Side-chain swaps in an antibody Fv against a Lachnospiraceae HPr domain-containing protein

Target, the HPr domain-containing protein or one domain of it: METVKISIPDSEAVNDFVNKTSSFSFDLNLGRGSRIVDAKSFLGVLFLGIGNVCDLSAPKEYMHLVEEKLGEYVVKSASKAS

Starting antibody Fv: VH: QVQLKESGPGLVAPSQSLSITCTVSGFSLTSYDVNWVRQPPGKGLEWLGMIFGFGITAYNSALKSRLSISKDNSKSQVFLKMNSLHTDDTARYYCARTFRASLDYWGQGTTLTVSS VL: DIQMTQSPASLSASVGETVTITCRASGNIYGLLAWYQQKQGKSPQLLVYYTDKLADGVPSRFSGSGSGTQYSLKINSLQPEDFGSYYCQHKYDPLLTFGGGTKLEIK

In silico complex, binder last:
């Protein structure tokens, strides 16, 4: 599992994000601190994710699909390692 | 075509309450968030608060005790209420729609004057 | 809470010049920064969102850049219609904060 930082900044973005994550055949998790939800769960994304910078976790072999489909939501840190 | 329009009382006495209505068209209030922003004469922009599509609200911490934001989805209306008005609450009040951490559509604003 | 420091507060420039307006955040805002133009007596208009993405209909002479805590709006080859006030804004959920503004005046 690898992680990428994302922002889902508004209500319309939550709808779009969940529609896209629901199209993946692999598991995705959304985390903030010690809290983790299914990134395909509308209510989980709404209550944990909306308006926050969160960690999106997916299998390493599928991370390129995550960045392709969800690239709009991927944020860049000032101190990013890659 | 997305539109927002504010309507309010124009002139209010100090210590009274403000009620401003934002009427929207071209989008659903269940899908989009709406913000309130004010601008005192000759000064900059100040965010007051917002209501999410799902009805959760958030407020500027400095004003939270005096503010209430609500909406009626079926009427396409968002409401701002502010209690205990001061003369320095005199400003132009805007409603604006959230898009991707920004405010993409704004109303024309309505002027509130707080004066004896 | 994140504070935004916008500079300069005012700027005089001639048509055809290139100007840069800067915005500094008190903490990392992850590129969640927008720029607005406000002409006298008008509502603000969105210019840039997500640091560097132009809003629909905004001329390409406007560009945004930055990361972390430091962000800039650049206006190449100023036109007469570009004079007015400019504001940066970030959204750090749920809070939304504007910079203090920059008044851009004709020299």
């Amino acid at each position: 599992m690898e992680t990428v930082k994302i922002s889902i900044p508004d209500s319309e973005a939550v709808n779009d994000f969940v529609n896209k994550t629901s199209s993946f055949s692999f598991d995705l998790n959304l985390g903030r601190g010690s809290r983790i939800v299914d990134a395909k769960s509308f209510l989980g994304v709404l209550f944990l994710g909306i308006g926050n910078v969160c960690d999106l976790s997916a299998p390493k072999e599928y991370m390129h699909l995550v960045e392709e489909k969800l690239g709009e939501y991927v944020v860049k840190s000032a101190s990013k390692a890659s | 075509q997305v539109q927002l329009k504010e309507s309010g009382p124009g002139l209010v006495a100090p210590s009274q309450s403000l009620s401003i209505t934002c009427t929207v068209s071209g989008f659903s209030l269940t899908s989009y968030d709406v913000n309130w922003v004010r601008q005192p004469p000759g000064k900059g922009l100040e965010w007051l608060g917002m209501i999410f599509g799902f009805g959760i609200t958030a407020y500027n911490s400095a004003l939270k005790s005096r503010l209430s934001i609500s909406k009626d989805n079926s009427k396409s209306q968002v409401f701002l209420k502010m209690n205990s008005l001061h003369t320095d609450d005199t400003a132009r009040y805007y409603c604006a729609r959230t898009f991707r951490a920004s405010l993409d559509y704004w109303g024309q604003g309505t002027t509130l004057t707080v004066s004896s | 809470d994140i504070q935004m420091t916008q500079s300069p507060a005012s700027l005089s420039a001639s048509v055809g010049e290139t100007v840069t307006i800067t915005c500094r955040a008190s903490g990392n805002i992850y590129g969640l920064l927008a720029w607005y133009q406000q002409k006298q007596g008008k509502s603000p208009q969105l210019l840039v969102y997500y640091t560097d993405k132009l809003a629909d209909g905004v001329p390409s002479r406007f560009s945004g850049s930055g990361s972390g805590t430091q962000y800039s709006l650049k206006i190449n080859s100023l036109q007469p219609e570009d004079f007015g006030s400019y504001y940066c804004q970030h959204k750090y959920d749920p809070l939304l904060t504007f910079g203090g503004g920059t008044k851009l005046e004709i020299k």

HC and LC mark residues of the antibody's heavy and light chains, numbered sequentially along each chain. All structures and effects on binding described here are computer predictions, not laboratory measurements.

The site combines an acidic, polar stretch of the target (Asp10, Ser11, Glu12 and nearby Glu72) with a hydrophobic patch (Phe42, Leu46, Phe47, Ile50). The heavy chain covers both. The light chain lies alongside, over target Ser7, Gly51, Val53 and Val75. Each candidate is built on and compared with the template, the best design so far, which is initially the starting Fv.

Candidate 1 changes HC aspartate 33 to alanine, LC tyrosine 50 to arginine and LC aspartate 93 to glutamate. The predicted effect is strongly negative, and the template stays. No reliable binding arrangement emerges. Alanine cannot reproduce the side-chain hydrogen bonds from HC Asp33 to target Ser11, a plausible cause, but the other swaps may contribute.

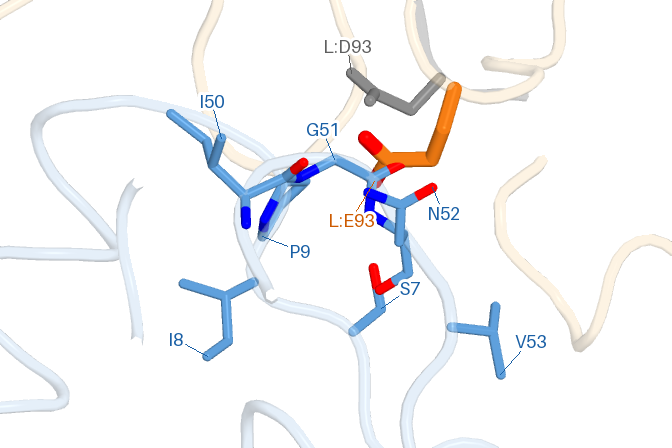
LC aspartate 93 to glutamate, overlaid on the template's pose, with the old side chain gray, the new one orange and target residues, including Ile50, Gly51 and Asn52, blue. In every panel, a dashed line is a polar contact in that particular model; some don't hold up in repeat predictions, and the text doesn't count them.

Candidate 2 changes LC proline 94 to asparagine, in CDR-L3. This is computed to be highly favorable and becomes the template. Proline has no stable target contact, while asparagine grazes target Ile50 and Gly51. Elsewhere, HC Arg100 gains a hydrogen bond to target Tyr73 and HC Ala101 meets target Pro9. The new local contact is small, so releasing proline's backbone constraint may be what helps the Fv settle.

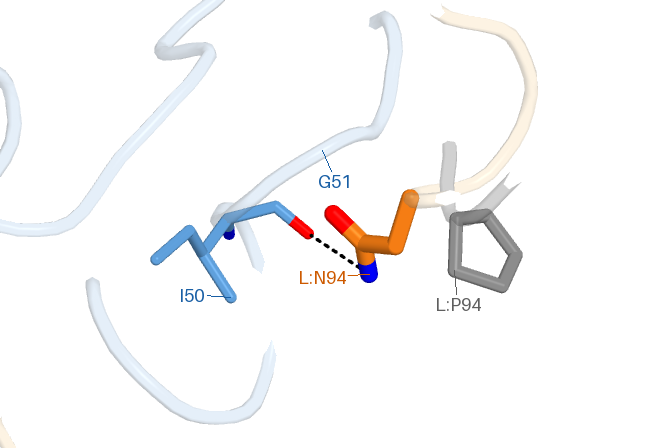
LC proline 94 to asparagine, with target Ile50 and Gly51.

Candidate 3 changes HC serine 31 to lysine, in CDR-H1. The swap is predicted to be tolerated without gain, and is not kept. Both residues bond to target Glu12 backbone to backbone, which probably explains why the side chain matters little.

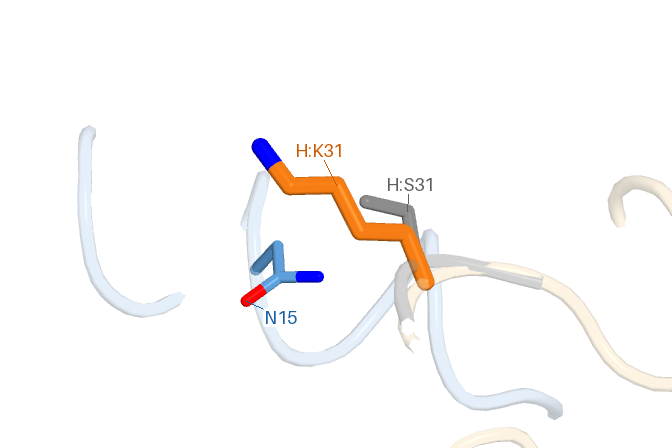
HC serine 31 to lysine, with target Asn15.

Candidate 4 combines HC phenylalanine 52 to tyrosine, HC arginine 100 to lysine and LC tyrosine 92 to valine. The predicted effect is positive, and all three enter the template. HC Tyr52 still rests against target Ile50, and LC Val92 makes a new, faint contact with target Gly51. HC Lys100 keeps the backbone hydrogen bond to target Asp10 and the salt bridge to Glu72, but gives up arginine's bridges to Asp10, Glu12 and Asp16. HC Tyr32 gains a hydrogen bond to target Glu12. No single swap can be credited, but a broad salt-bridge network appears dispensable.

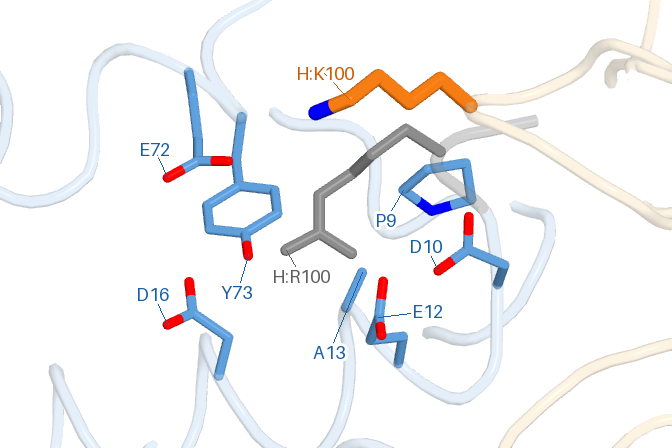
HC arginine 100 to lysine, with target Asp10, Glu12, Asp16 and Glu72.

Candidate 5 changes HC tyrosine 52 to tryptophan, HC isoleucine 56 to arginine and HC phenylalanine 99 to arginine. The set is predicted to be severely damaging and is dropped. HC Trp52 retains target Ile50, and HC Arg99 gains a salt bridge to target Glu12 as HC Tyr32 loses its hydrogen bond there. HC Ile56 lies against target Leu46 and Phe47, whereas arginine only skims Phe47. A charge on this hydrophobic patch is a likely, though unisolated, cost.

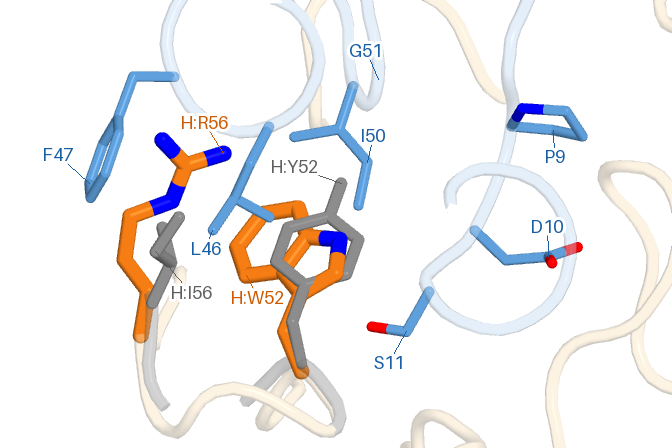
HC tyrosine 52 to tryptophan and HC isoleucine 56 to arginine, with target Leu46, Phe47 and Ile50.

Candidate 6 changes LC leucine 32 to phenylalanine, LC valine 92 to threonine and LC aspartate 93 to threonine. These are computed to be very unfavorable, leaving the template in place. In the template, LC Leu32 sits against target Ser7 and the other two lightly touch the target's Gly51 loop. The candidate cannot be placed on the target with confidence, so contacts do not reveal which swap is responsible.

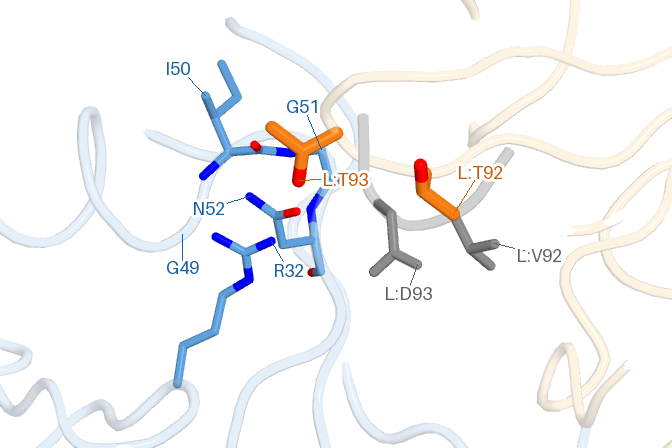
LC aspartate 93 to threonine and LC valine 92 to threonine, overlaid on the template's pose, with target Ile50, Gly51 and Asn52.

Candidate 7 changes HC tyrosine 32 to tryptophan, HC isoleucine 56 to valine and LC tyrosine 30 to histidine. The predicted effect is strongly negative, and none is kept. HC Trp32 still contacts target Glu12 but lacks tyrosine's hydrogen bond. The shorter HC Val56 reaches target Phe47 but no longer Leu46. LC His30 keeps the same target neighbors, Lys5, Val53 and Val75. Several small losses may be adding up.

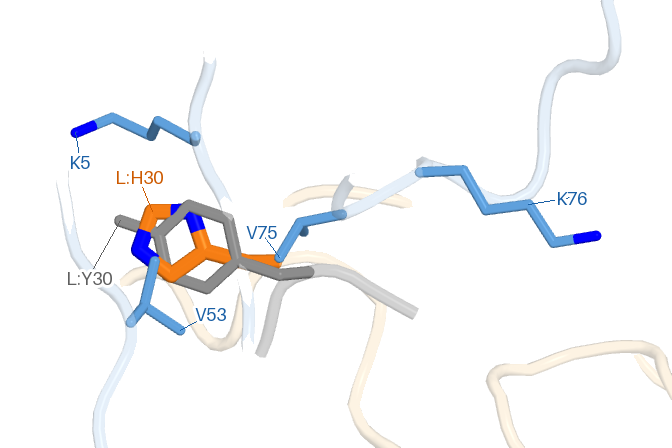
LC tyrosine 30 to histidine, with target Lys5, Val53 and Val75.

Candidate 8 changes HC aspartate 33 to tyrosine, in CDR-H1. This is predicted to be highly damaging and is discarded. No dependable pose remains. Aspartate hydrogen bonds to both the backbone and side chain of target Ser11, despite the like charge of neighboring Asp10. A bulky ring presumably cannot match that geometry.

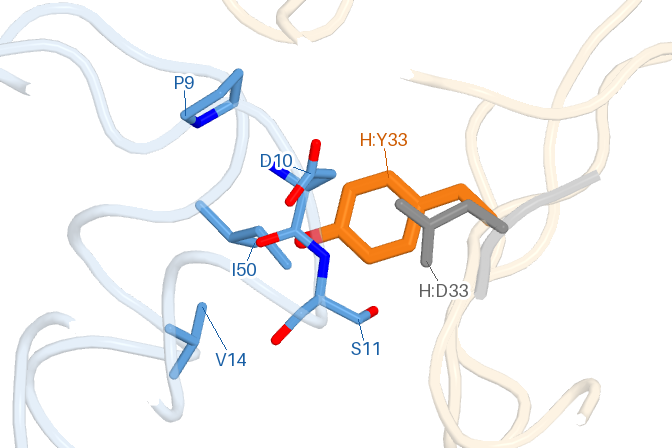
HC aspartate 33 to tyrosine, overlaid on the template's pose, with target Asp10 and Ser11.

Candidate 9 changes HC threonine 98 to serine, in CDR-H3. The predicted effect is neutral, so threonine stays. Its marginal contact with target Pro9 and Asp10 disappears, and apparently contributes little.

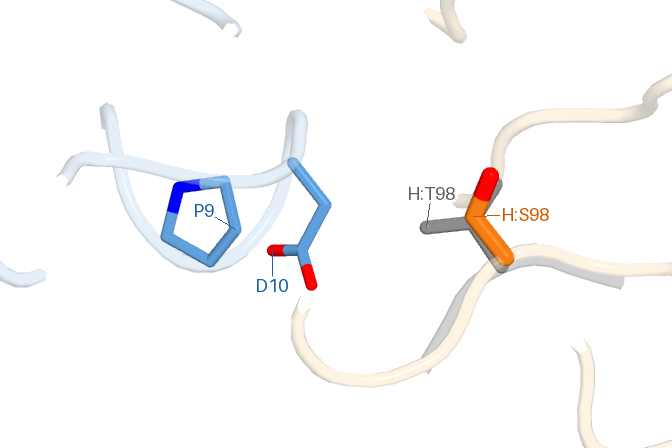
HC threonine 98 to serine, with target Pro9 and Asp10.

Candidate 10 changes LC asparagine 94 to aspartate. The swap is computed to be unfavorable, and the template holds. Aspartate keeps the backbone hydrogen bond that asparagine now makes with target Gly51 and adds a bond to target Asn52, while HC Lys100 loses its salt bridge to target Glu72. The local contacts do not explain the decline.

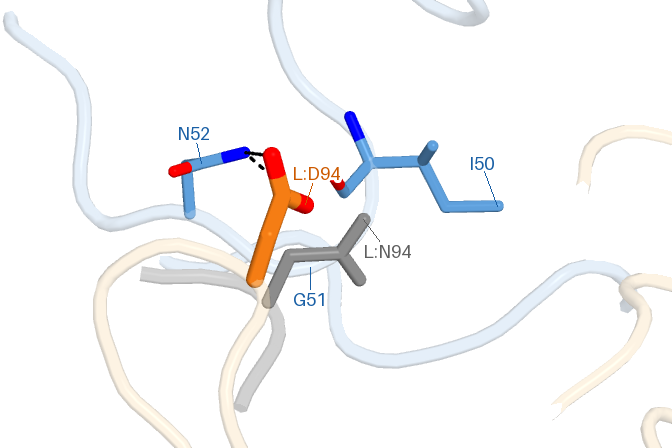
LC asparagine 94 to aspartate, with target Ile50, Gly51 and Asn52.

Candidate 11 changes HC tyrosine 52 to phenylalanine, HC phenylalanine 54 to methionine and LC aspartate 52 to glutamate. Together they are predicted to be very damaging and are dropped. HC Phe52 keeps target Ile50, and LC residue 52 has no lasting target contact either way. HC Met54 holds target Phe42 and Leu46 but loses Ser11 and Val14, suggesting that a flexible chain fills this spot less well than a ring. The swap is not tested alone.

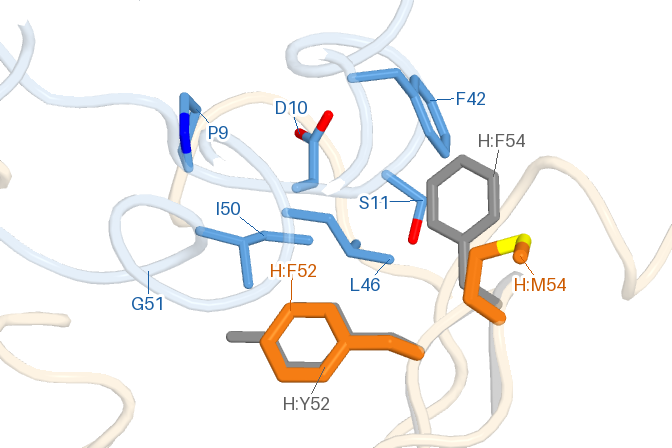
HC phenylalanine 54 to methionine and HC tyrosine 52 to phenylalanine, with target Ser11, Phe42, Leu46 and Ile50.

Candidate 12 changes LC tyrosine 30 to arginine, in CDR-L1. The predicted effect is sharply negative, so tyrosine remains. The ring spans target Lys5, Val53 and Val75. Arginine loses Val53 and brings a positive charge close to Lys5, so repulsion and poorer hydrophobic coverage are both plausible causes.

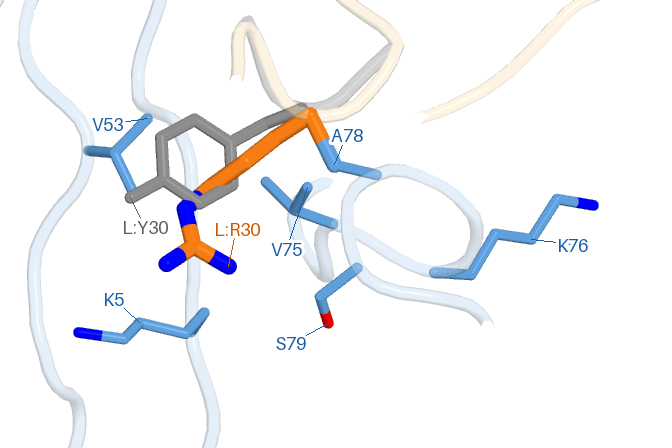
LC tyrosine 30 to arginine, with target Lys5, Val53 and Val75.

Candidate 13 changes HC serine 31 to lysine, HC glycine 53 to alanine and HC lysine 100 to arginine. The combination is predicted to be tolerated, with no advantage to carry forward. HC residue 31 remains peripheral. HC Ala53 and Arg100 preserve the backbone hydrogen bonds to target Ser11 and Asp10, respectively, although the bridge to target Glu72 goes. The backbone bonds may matter more than that bridge.

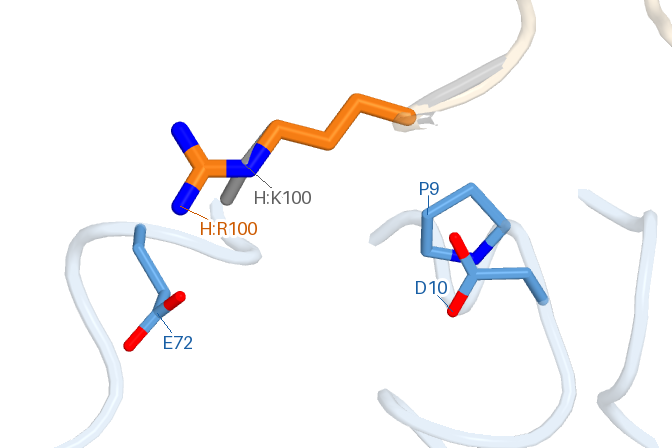
HC lysine 100 to arginine, with target Pro9, Asp10 and Glu72.

Candidate 14 changes HC phenylalanine 54 to tyrosine, LC asparagine 94 to aspartate and LC leucine 95 to threonine. This set is predicted to be advantageous and becomes the template. HC Tyr54 keeps a ring against target Ser11, Phe42 and Leu46, though not Val14. LC Asp94 trades the backbone bond to target Gly51 for a hydrogen bond to Asn52, and LC Thr95, like leucine, makes no consistent contact. LC Lys91 shifts its hydrogen bond from the backbone of target Pro9 to that of Gly51, LC Val92 gains a backbone bond with target Val53, and LC Leu32 reaches target Val75. The light chain seems to reseat. Since LC Asp94 alone is computed to be unfavorable, its companions either outweigh it or change its role.

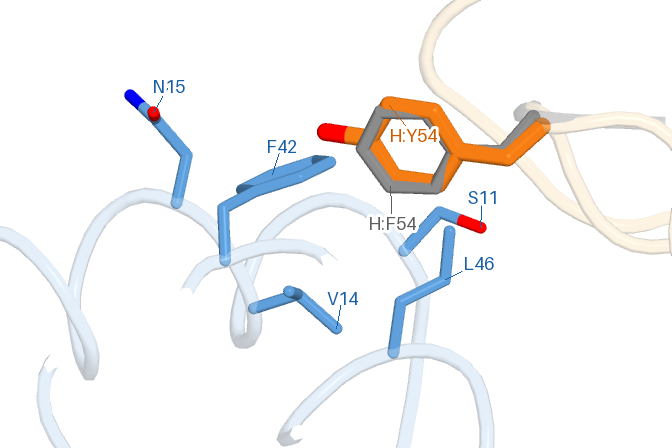
HC phenylalanine 54 to tyrosine, with target Ser11, Val14, Phe42 and Leu46.

Candidate 15 changes HC glycine 53 to proline, in CDR-H2. This is computed to be highly unfavorable and is not kept. The complex no longer has a trustworthy pose. Glycine and alanine both make a backbone hydrogen bond to target Ser11. Proline has no amide hydrogen and restricts the loop, either of which could prevent that bond.

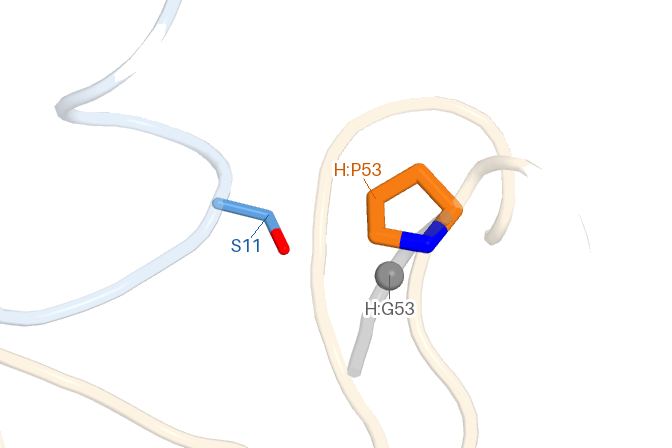
HC glycine 53 to proline, with target Ser11.

Candidate 16 changes HC aspartate 33 to threonine. The predicted effect is strongly negative, and the template is unchanged. The Fv adopts a different pose, with HC Thr33 hydrogen bonding to target Glu68 instead of Ser11. Even a small polar replacement fails to hold the original arrangement, which suggests that the carboxylate anchors it.

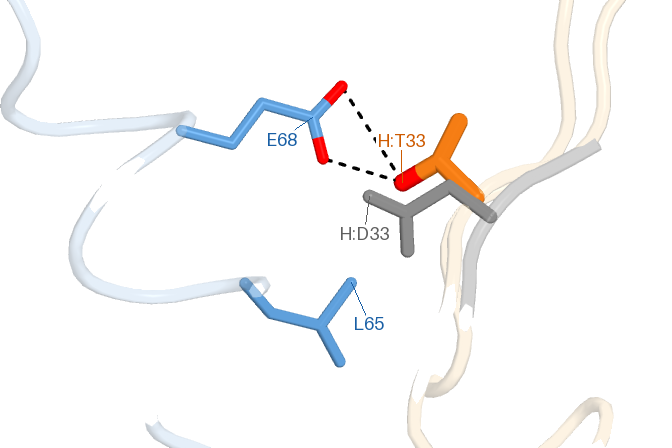
HC aspartate 33 to threonine, with the template overlaid on the candidate's pose, beside target Leu65 and Glu68.

The best design overall is candidate 14, with a confidently modelled interface and a large predicted improvement over the start. It carries HC Tyr52, Tyr54 and Lys100 and LC Val92, Asp94 and Thr95.

Final Fv: VH: QVQLKESGPGLVAPSQSLSITCTVSGFSLTSYDVNWVRQPPGKGLEWLGMIYGYGITAYNSALKSRLSISKDNSKSQVFLKMNSLHTDDTARYYCARTFKASLDYWGQGTTLTVSS VL: DIQMTQSPASLSASVGETVTITCRASGNIYGLLAWYQQKQGKSPQLLVYYTDKLADGVPSRFSGSGSGTQYSLKINSLQPEDFGSYYCQHKVDDTLTFGGGTKLEIK

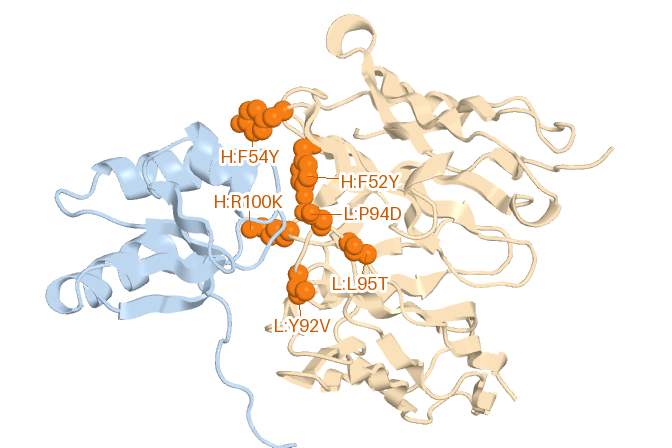
The whole final complex, with the target pale blue, the Fv pale orange and side chains that differ from the start as orange spheres.

The predictions favor a binder that holds target Ser11 with aspartate at HC 33 and a backbone hydrogen bond from a small residue at HC 53. Beside these, HC Tyr32 bonds to target Glu12, and either lysine or arginine at HC 100 offers its backbone to target Asp10. The hydrophobic patch appears to suit phenylalanine or tyrosine at HC 52 and 54 and isoleucine at HC 56, though that evidence comes from combined swaps. On the light chain, the predictions favor tyrosine at LC 30 over target Lys5, Val53 and Val75, and a CDR-L3 that hydrogen bonds along target Gly51 to Val53. HC 31 and 98 tolerate the swaps tried. They argue against replacing HC Asp33, against proline at HC 53 or LC 94, and against positive charge beside target Lys5 or, less certainly, on the hydrophobic patch. Extra salt bridges to the acidic stretch are no guarantee of better predicted binding.